Fitting a nanobody to a Uma2 family endonuclease

How do you grip a greasy patch surrounded by charges? On this Uma2 family endonuclease from Emticicia, a helix exposes isoleucine and phenylalanine beside loops rich in aspartate and lysine. A binder must cover the nonpolar side chains without stranding the charged ones away from water.

Target sequence: MVLETTKKTAKNKIPEEFIYEVMDGEPVYYKGYKEAVKKQLNAEEIMGSSSLQSELVNFILEIIHIFYDKKKYRIHTNESGLKLGYKDTLAGDILVYDKQVLTPDKITTKYSDVPPKYIIEVDTNADLSETSFMEYLTRKTGKLFEFGVEKVFWVVTATQQVIVTSPNEDWLIKDWNKDVELFDGININIGKYLEEEGIKL

Starting nanobody: QVQLQESGGGLVQAGGSLRLSCAASGSISSDDRVTWYRQAPGKQREWVATMSHKGYKLYASSVEGRFTLSRDNAKNTVYLQMNSLKPEDTAVYYCNLLDDGVRYWGQGTQVTVSS

Co-folded model of the target and the binder:
């Protein structure tokens, strides 16, 4: 028996269950996939968000749900999939749709093929061992804008920042201790939330 | 067809108080949101506070503890009580009503805080 069942992480030999996204026809794998393949773990054993990612997603969702206009918007979460085109399949943490764009007949058992109006991302589950975070973020954000998304917010836990992006505008980088408006007067302040909850990083 | 009228602005010394009013004329649903913004000369409009239809309140960090939202449904009026005013609070204050998917703006009220 070949005791070393580990193979070099060539993309052709990585099980499809480790695919997180597809960009330009190429797979983007889940963070931790190389070690999982070496240890013969399945994707379920490495999937999931950090407790901080989960806390922040829930906080942001709660603020949105308290204040958003239910007649105007539809909110999706749970690593919601987007089919941007034949070669591009992306995921998002919090997707805010215009109800006039994401009509009931567009809600199916398949990935959404219409753009959210806004997206809020808390870190990424993508493997970044062969790319920088900013390169990945820039590439994904560009594709989302081409799809028709109007704003993408990136919450970056490592730097404690929120990056606010809009097409054809300069990107804004704010400390997460500042108020950040998402839409319609709905603001988040991550640092204030963490302090109020006694969560120390 | 809703019209908004802000009032209550004026000149006040630092440490003083003002109460702004945002009065709506016309029919308003029970599912409205009122947001206060402010804009100082040469600056971008800044979010101040938001009140949901259920009375949940959200304040900008720069004003929390000093400003308080309240509502009188009989008068269709939202109030912004501004205490411990600072020169940095000098701005034109605008109320914004989001009602049934439609957004309404007032013309603004000037608040000037002298040092």
């Amino acid at each position: 028996m070949v005791l070393e069942t580990t193979k070099k992480t060539a993309k052709n030999k990585i099980p499809e269950e480790f695919i997180y996204e597809v960009m330009d026809g190429e797979p983007v794998y889940y963070k931790g996939y190389k070690e999982a393949v070496k240890k013969q773990l399945n994707a379920e054993e490495i999937m999931g968000s950090s407790s901080l990612q989960s806390e922040l997603v829930n906080f942001i969702l709660e603020i949105i749900h308290i204040f958003y206009d239910k007649k105007k918007y539809r909110i999706h979460t749970n690593e919601s999939g987007l089919k941007l085109g034949y070669k591009d399949t992306l995921a998002g943490d919090i997707l805010v749709y215009d109800k006039q764009v994401l009509t009931p007949d567009k809600i199916t058992t398949k990935y959404s093929d219409v753009p959210p109006k806004y997206i809020i991302e808390v870190d990424t589950n993508a493997d970044l061992s062969e790319t920088s975070f900013m390169e990945y973020l820039t590439r994904k954000t560009g594709k989302l804008f081409e799809f028709g998304v109007e704003k993408v917010f990136w919450v970056v836990t490592a730097t404690q920042q929120v990056i606010v992006t809009s097409p054809n505008e300069d990107w804004l980088i704010k400390d997460w201790n500042k108020d950040v408006e998402l839409f319609d007067g709905i603001n988040i302040n991550i640092g204030k939330y963490l302090e109020e909850e006694g969560i120390k990083l | 067809q809703v019209q908004l009228q802000e009032s209550g602005g004026g000149l006040v010394q630092a440490g003083g108080s003002l109460r702004l009013s945002c009065a709506a004329s016309g029919s308003i649903s029970s599912d409205d949101r009122v947001t206060w913004y402010r804009q100082a000369p040469g600056k971008q409009r800044e979010w101040v506070a938001t009140m949901s239809h259920k009375g949940y309140k959200l304040y900008a960090s720069s004003v929390e503890g000093r400003f308080t939202l309240s509502r009188d449904n009989a008068k269709n009026t939202v109030y912004l009580q501004m205490n411990s005013l600072k020169p940095e609070d000098t701005a034109v204050y605008y109320c914004n009503l989001l009602d049934d998917g439609v957004r309404y703006w007032g013309q603004g009220t000037q608040v000037t805080v002298s040092s």

Numbering runs sequentially along each chain, with no antibody scheme. Every structure and effect here is computed, not measured, and reflects how a model judges the interface.

Initially, the binder's CDR2 covers target Ile66 and Phe67, while CDR1 and CDR3 approach the target's Asp69 loop. Each variant is compared with the template, the best design so far. Swaps always refer to the binder.

Q: What does L58P do in CDR2?

A: It is predicted to be strongly deleterious. Leu58 lies against target Phe67 and Asn187, and with proline the model finds no reliable pose. Proline probably covers less surface and distorts the backbone.

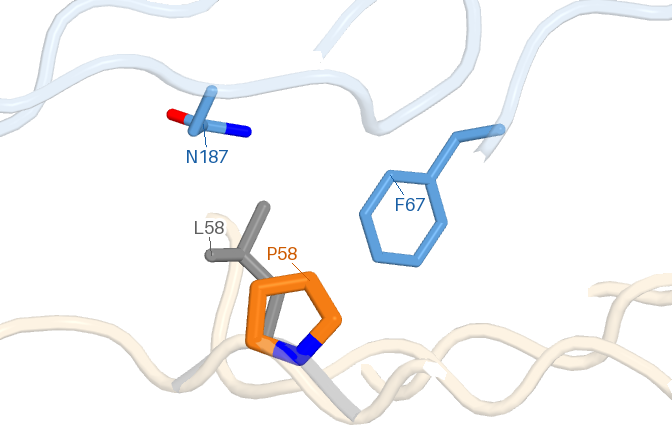
L58P overlaid on the template's pose, with the old side chain gray, the new one orange, and target Phe67 and Asn187 blue. In every panel, a dashed line is a polar contact in that particular model; only those that persist from model to model count as bonds in the text.

Q: What about D31N in CDR1?

A: The prediction is neutral. Asparagine replaces a like-charge approach to target Asp69 with a hydrogen bond, yet that tidier chemistry brings no clear gain. The template stays.

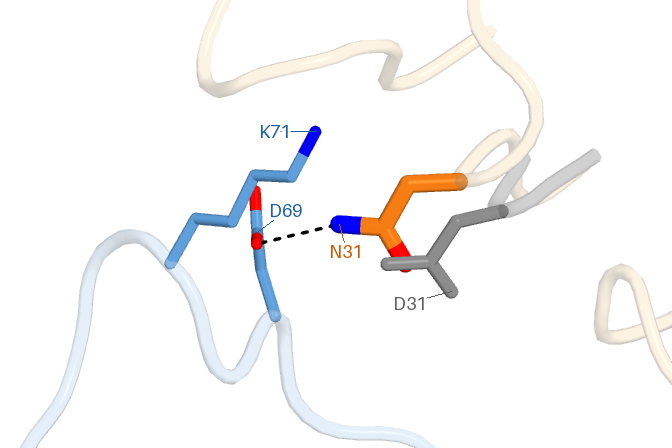
D31N with target Asp69 and Lys71.

Q: Suppose we combine T50E and S52A in CDR2 with G101S in CDR3?

A: Strongly deleterious, the model predicts, and the pose becomes uncertain. Thr50 and Ser52 sat against target Phe67, with Thr50 hydrogen-bonding to the target's Gly185 backbone and Gly101's backbone to target Asp69. Burying glutamate beside Phe67 is one plausible cost.

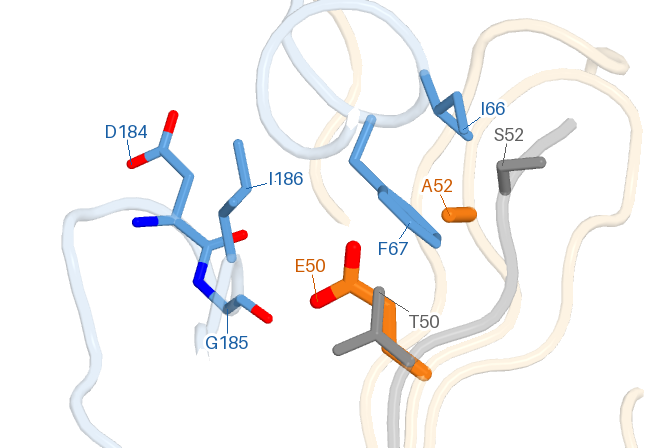
T50E and S52A overlaid on the template's pose, with target Phe67 and Gly185.

Q: How do S52T, L58Y and D100E fare?

A: The set is predicted to be strongly deleterious, leaving no dependable pose. Two swaps enlarge residues touching target Phe67, which may crowd it. The third lengthens the CDR3 acid paired with target Lys71.

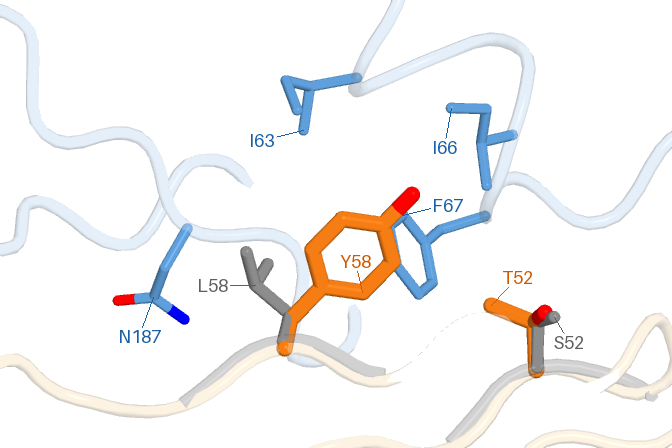
L58Y and S52T overlaid on the template's pose, with target Phe67 and Asn187.

Q: What happens with L98R in CDR3?

A: A deleterious effect is predicted. Leu98 rests on target Asp184, so arginine might seem a natural partner, but no trustworthy pose emerges. Its length, or the positive charge of nearby target Lys72, may interfere.

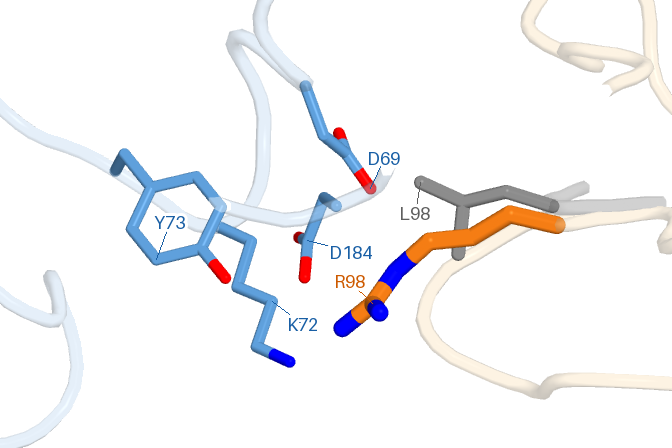
L98R with target Lys72 and Asp184.

Q: And D31N with Y59Q in CDR2 and D100Y in CDR3?

A: This variant is predicted to be deleterious, and its placement is unsure. D31N alone was neutral, so suspicion falls on the others. Tyr59 only grazed target Asp179 and Lys192, while tyrosine at 100 cannot keep the salt bridge to target Lys71.

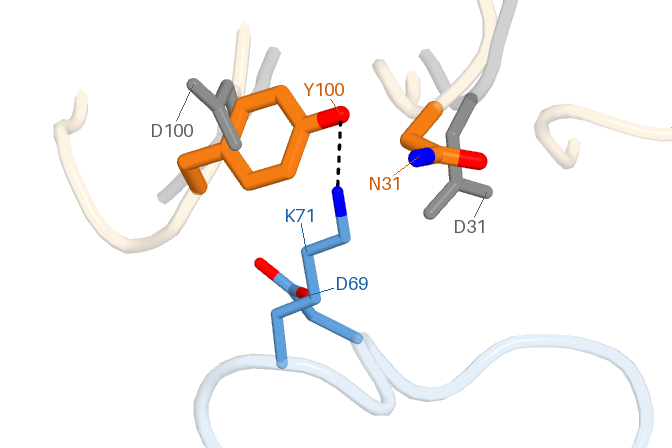
D100Y and D31N with target Asp69 and Lys71.

Q: Where do S52D, L58H and G101A take us?

A: To a strongly deleterious prediction, without a settled pose. Both CDR2 swaps increase polarity where the template touches target Phe67, which probably suits the ring poorly. Alanine may also restrict the CDR3 backbone that reached target Asp69.

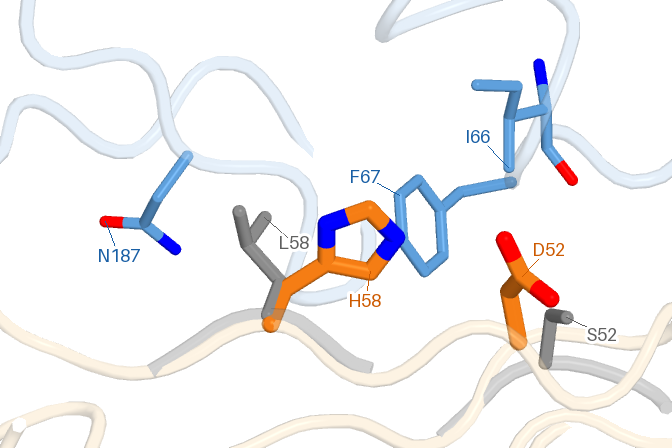
L58H and S52D overlaid on the template's pose, with target Phe67 and Asn187.

Q: What follows from D32G in CDR1, with Y56D and L58M in CDR2?

A: The trio is predicted to be beneficial and becomes the template. Flexible Met58 keeps target Phe67 and Asn187 and adds Ile186, an attractive explanation, though no swap is isolated. Asp56 touches target Ile66 and Phe67 as tyrosine did, and position 32 still has no steady contact. Thr50 shifts its packing from target Phe67 to Gly185, and Asp100 loses its salt bridge.

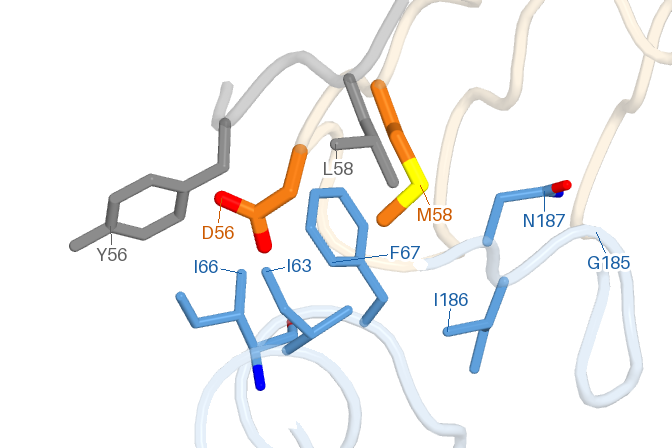
L58M and Y56D with target Ile66, Phe67, Ile186 and Asn187.

Q: What about R33D in CDR1, alongside K57T and M58I?

A: The predicted effect is strongly deleterious, with no credible pose. Arg33 bonded to the target's Phe67 backbone and lay on Asp184, which could repel an aspartate. Branched isoleucine may fit worse than methionine, while Lys57 had little contact to lose.

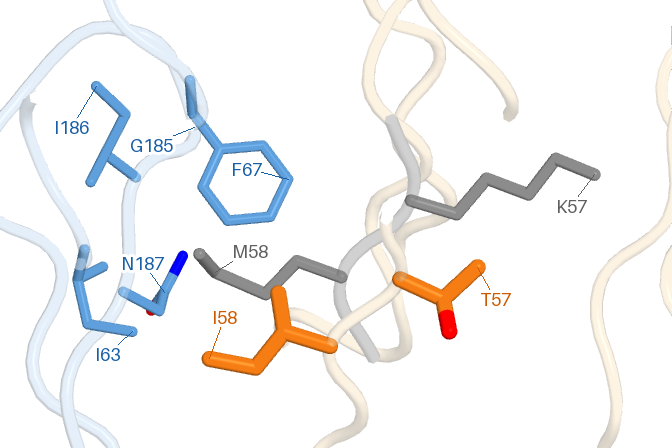
M58I and K57T with target Phe67, Ile186 and Asn187.

Q: How does the interface take R33H, S52L and L98Y?

A: They are predicted to be strongly deleterious, and the model cannot place the binder reliably. Rings replace two residues lying on target Asp184, and leucine replaces a serine that skimmed target Phe67. Crowding is a possible cause.

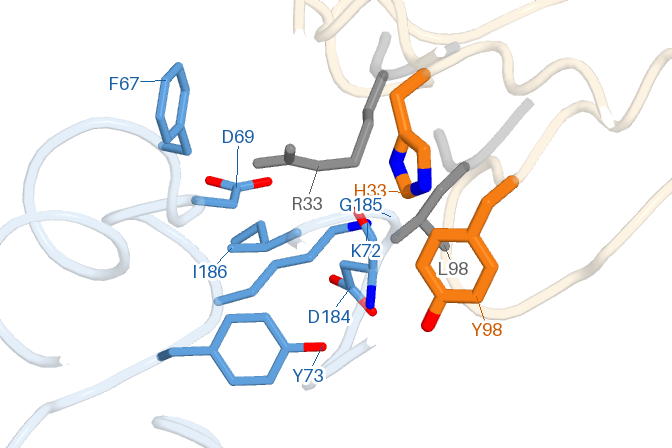
R33H and L98Y with target Phe67 and Asp184.

Q: What does R33P do alone?

A: It is predicted to be beneficial and joins the template. Proline gives up arginine's hydrogen bond and only brushes target Phe67 and Asp184. However, Ser29 and Asp31 now reach target Lys71, and Thr50 regains Phe67, while Leu98 leaves Asp184. Proline may help by shaping CDR1 for its neighbours.

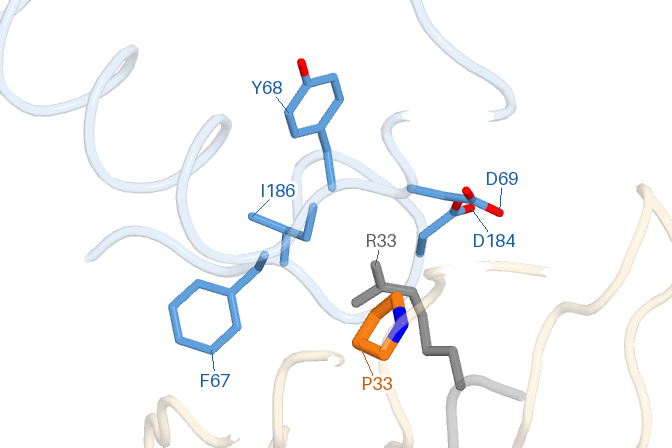
R33P with target Phe67, Asp69 and Asp184.

Q: Suppose we make S52R and D56N, plus R103S in CDR3?

A: The model predicts a strongly deleterious result. Arg52 adds hydrogen bonds to the target backbone at Phe67 and Tyr68, and Asn56 keeps aspartate's contacts. But Ser103 forfeits the salt bridge to target Asp184, Thr50 leaves Phe67, and Ser29 and Asp31 lose contacts with Lys71. The new bonds apparently cannot compensate.

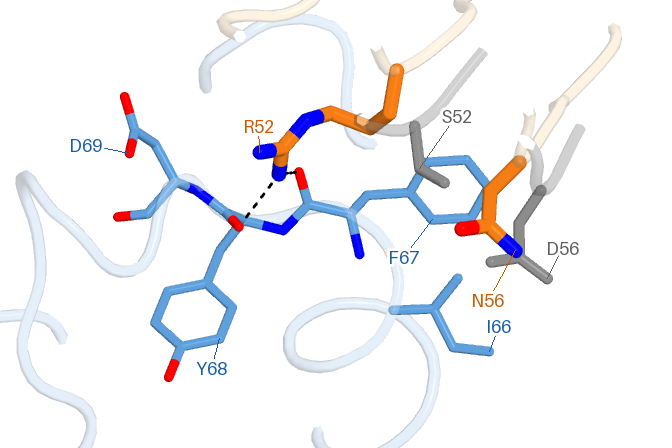
S52R and D56N with target Ile66, Phe67 and Tyr68.

Q: What does D31N do on this template?

A: Again it is predicted to be neutral, and is not kept. Asparagine still rests on target Lys71 but loses the salt bridge to it and the backbone bond to target Asp69. Relief from Asp69's repulsion may balance those losses.

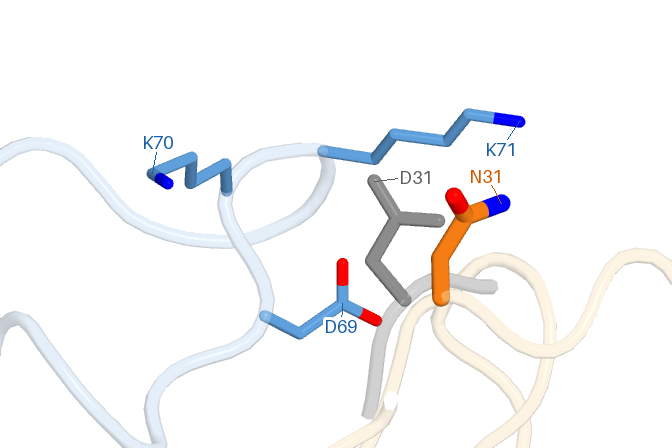
D31N with target Asp69 and Lys71.

Q: How do S29G and P33I in CDR1 combine with M58S?

A: Together they are predicted to be strongly deleterious. Ser58 keeps target Phe67 but no longer reaches Ile186 or Asn187, probably because it is too short. Gly29 loses the backbone bond to target Lys71, and Ile33 makes only glancing contacts.

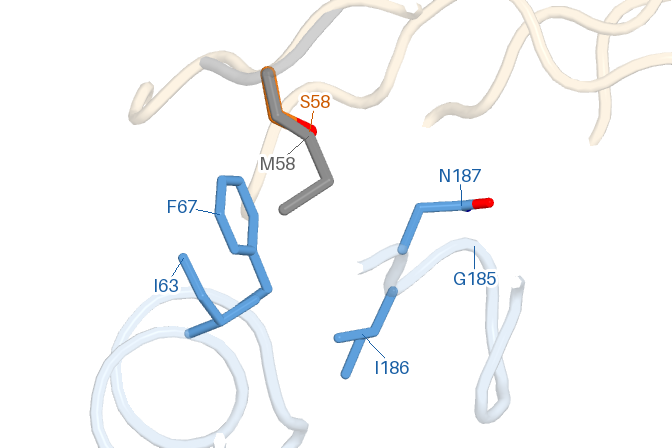
M58S with target Phe67, Ile186 and Asn187.

Q: What of S30K and G32R in CDR1, with K57F?

A: Deleterious is the prediction. Neither new positive side chain engages target Asp69, and Phe57 merely grazes target Phe67, as lysine did. His53 and Lys54 gain bonds to the target's helix backbone, but Ser29 and Asp31 lose contacts with Lys71, suggesting a displaced CDR1.

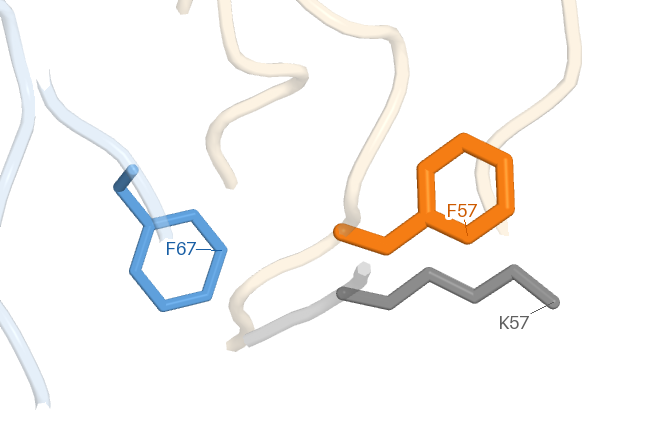
K57F with target Phe67.

Q: And D31H, P33V and D56M?

A: These are predicted to be strongly deleterious. His31 loses aspartate's salt bridge and just brushes target Lys71, while Val33 slips off target Phe67. Met56, though greasier than aspartate, keeps Phe67 but loses target Ile66. Framework Trp47 also drops its bond to the target's Gly185 backbone.

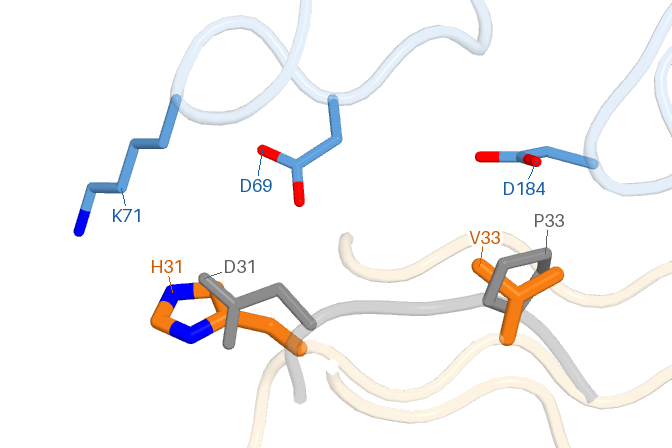
D31H and P33V with target Asp69, Lys71 and Asp184, the old binder overlaid on the new pose.

Q: What happens when D31N accompanies L98A and D100G?

A: The combination is predicted to be beneficial and becomes the template. Position 98 trades target Lys72 for Asp184, and position 100 still has no steady partner. Asn31 stays on target Lys71 and Asp69, Ser30 gains a hydrogen bond to Asp69, and Arg103 switches its salt bridge from Asp184 to Glu181. Since D31N alone was neutral, the smaller CDR3 side chains probably contribute, perhaps by letting the surfaces settle together.

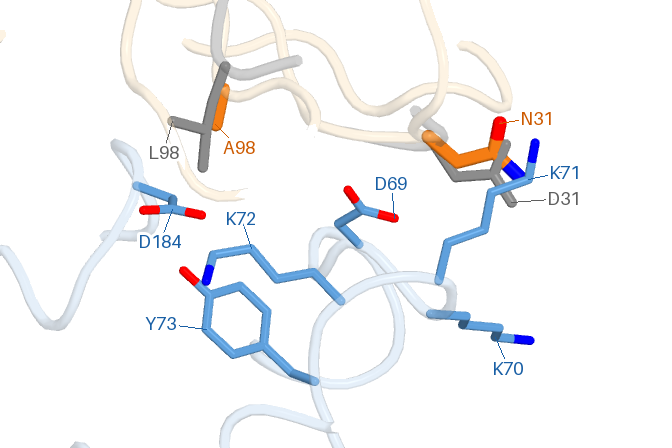
D31N and L98A with target Asp69, Lys71, Lys72 and Asp184.

Q: What do T50Y, K57Y and A98Q bring?

A: A strongly deleterious change is predicted, and the pose is left in doubt. Thr50 fitted against target Phe67 and Gly185, bonding to the latter's backbone, and Ala98 sat on target Asp184. Larger residues may not fit there. Lys57 was peripheral.

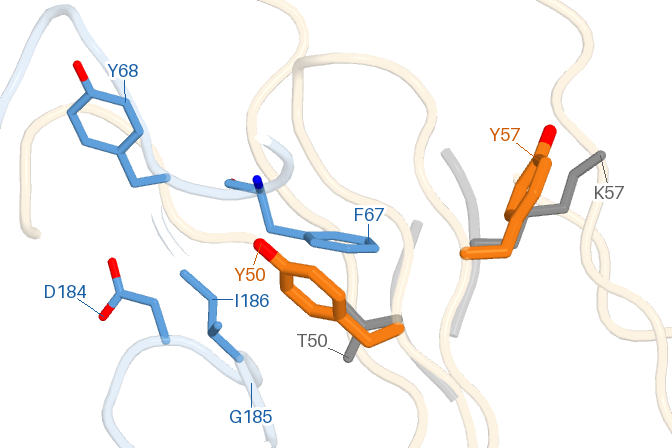
T50Y and K57Y overlaid on the template's pose, with target Phe67 and Gly185.

The best design overall carries D31N, D32G, R33P, Y56D, L58M, L98A and D100G. It is predicted to be far better than the start, with a confidently modelled interface.

Final nanobody: QVQLQESGGGLVQAGGSLRLSCAASGSISSNGPVTWYRQAPGKQREWVATMSHKGDKMYASSVEGRFTLSRDNAKNTVYLQMNSLKPEDTAVYYCNLADGGVRYWGQGTQVTVSS

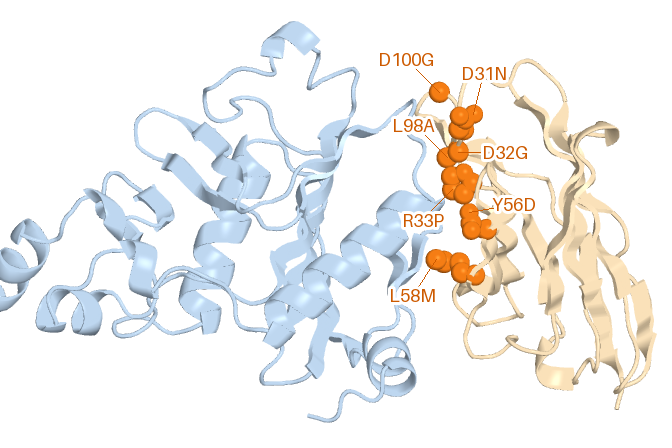
The final complex, target pale blue and binder pale orange, with side chains that differ from the start as orange spheres.

So what does this target want? The predictions favor covering its Phe67 with small Thr50 and Ser52, Asp56 alongside Ile66, and a flexible nonpolar Met58 extending to Ile186 and Asn187. They favor a compact CDR1, with proline at 33 and positions 30 to 32 hydrogen-bonding to target Asp69, and small CDR3 residues at 98 and 100.

Around that core, binder Tyr37 and Arg103 meet target Glu181, Trp47 and Ser61 meet Asp179, and Glu64 pairs with Lys192, though none was tested alone.

The predictions disfavor proline at 58 and arginine at 98. Less certainly, since those swaps came in groups, they disfavor bulk or charge at 50 and 52, and polar or ring-bearing side chains at 58.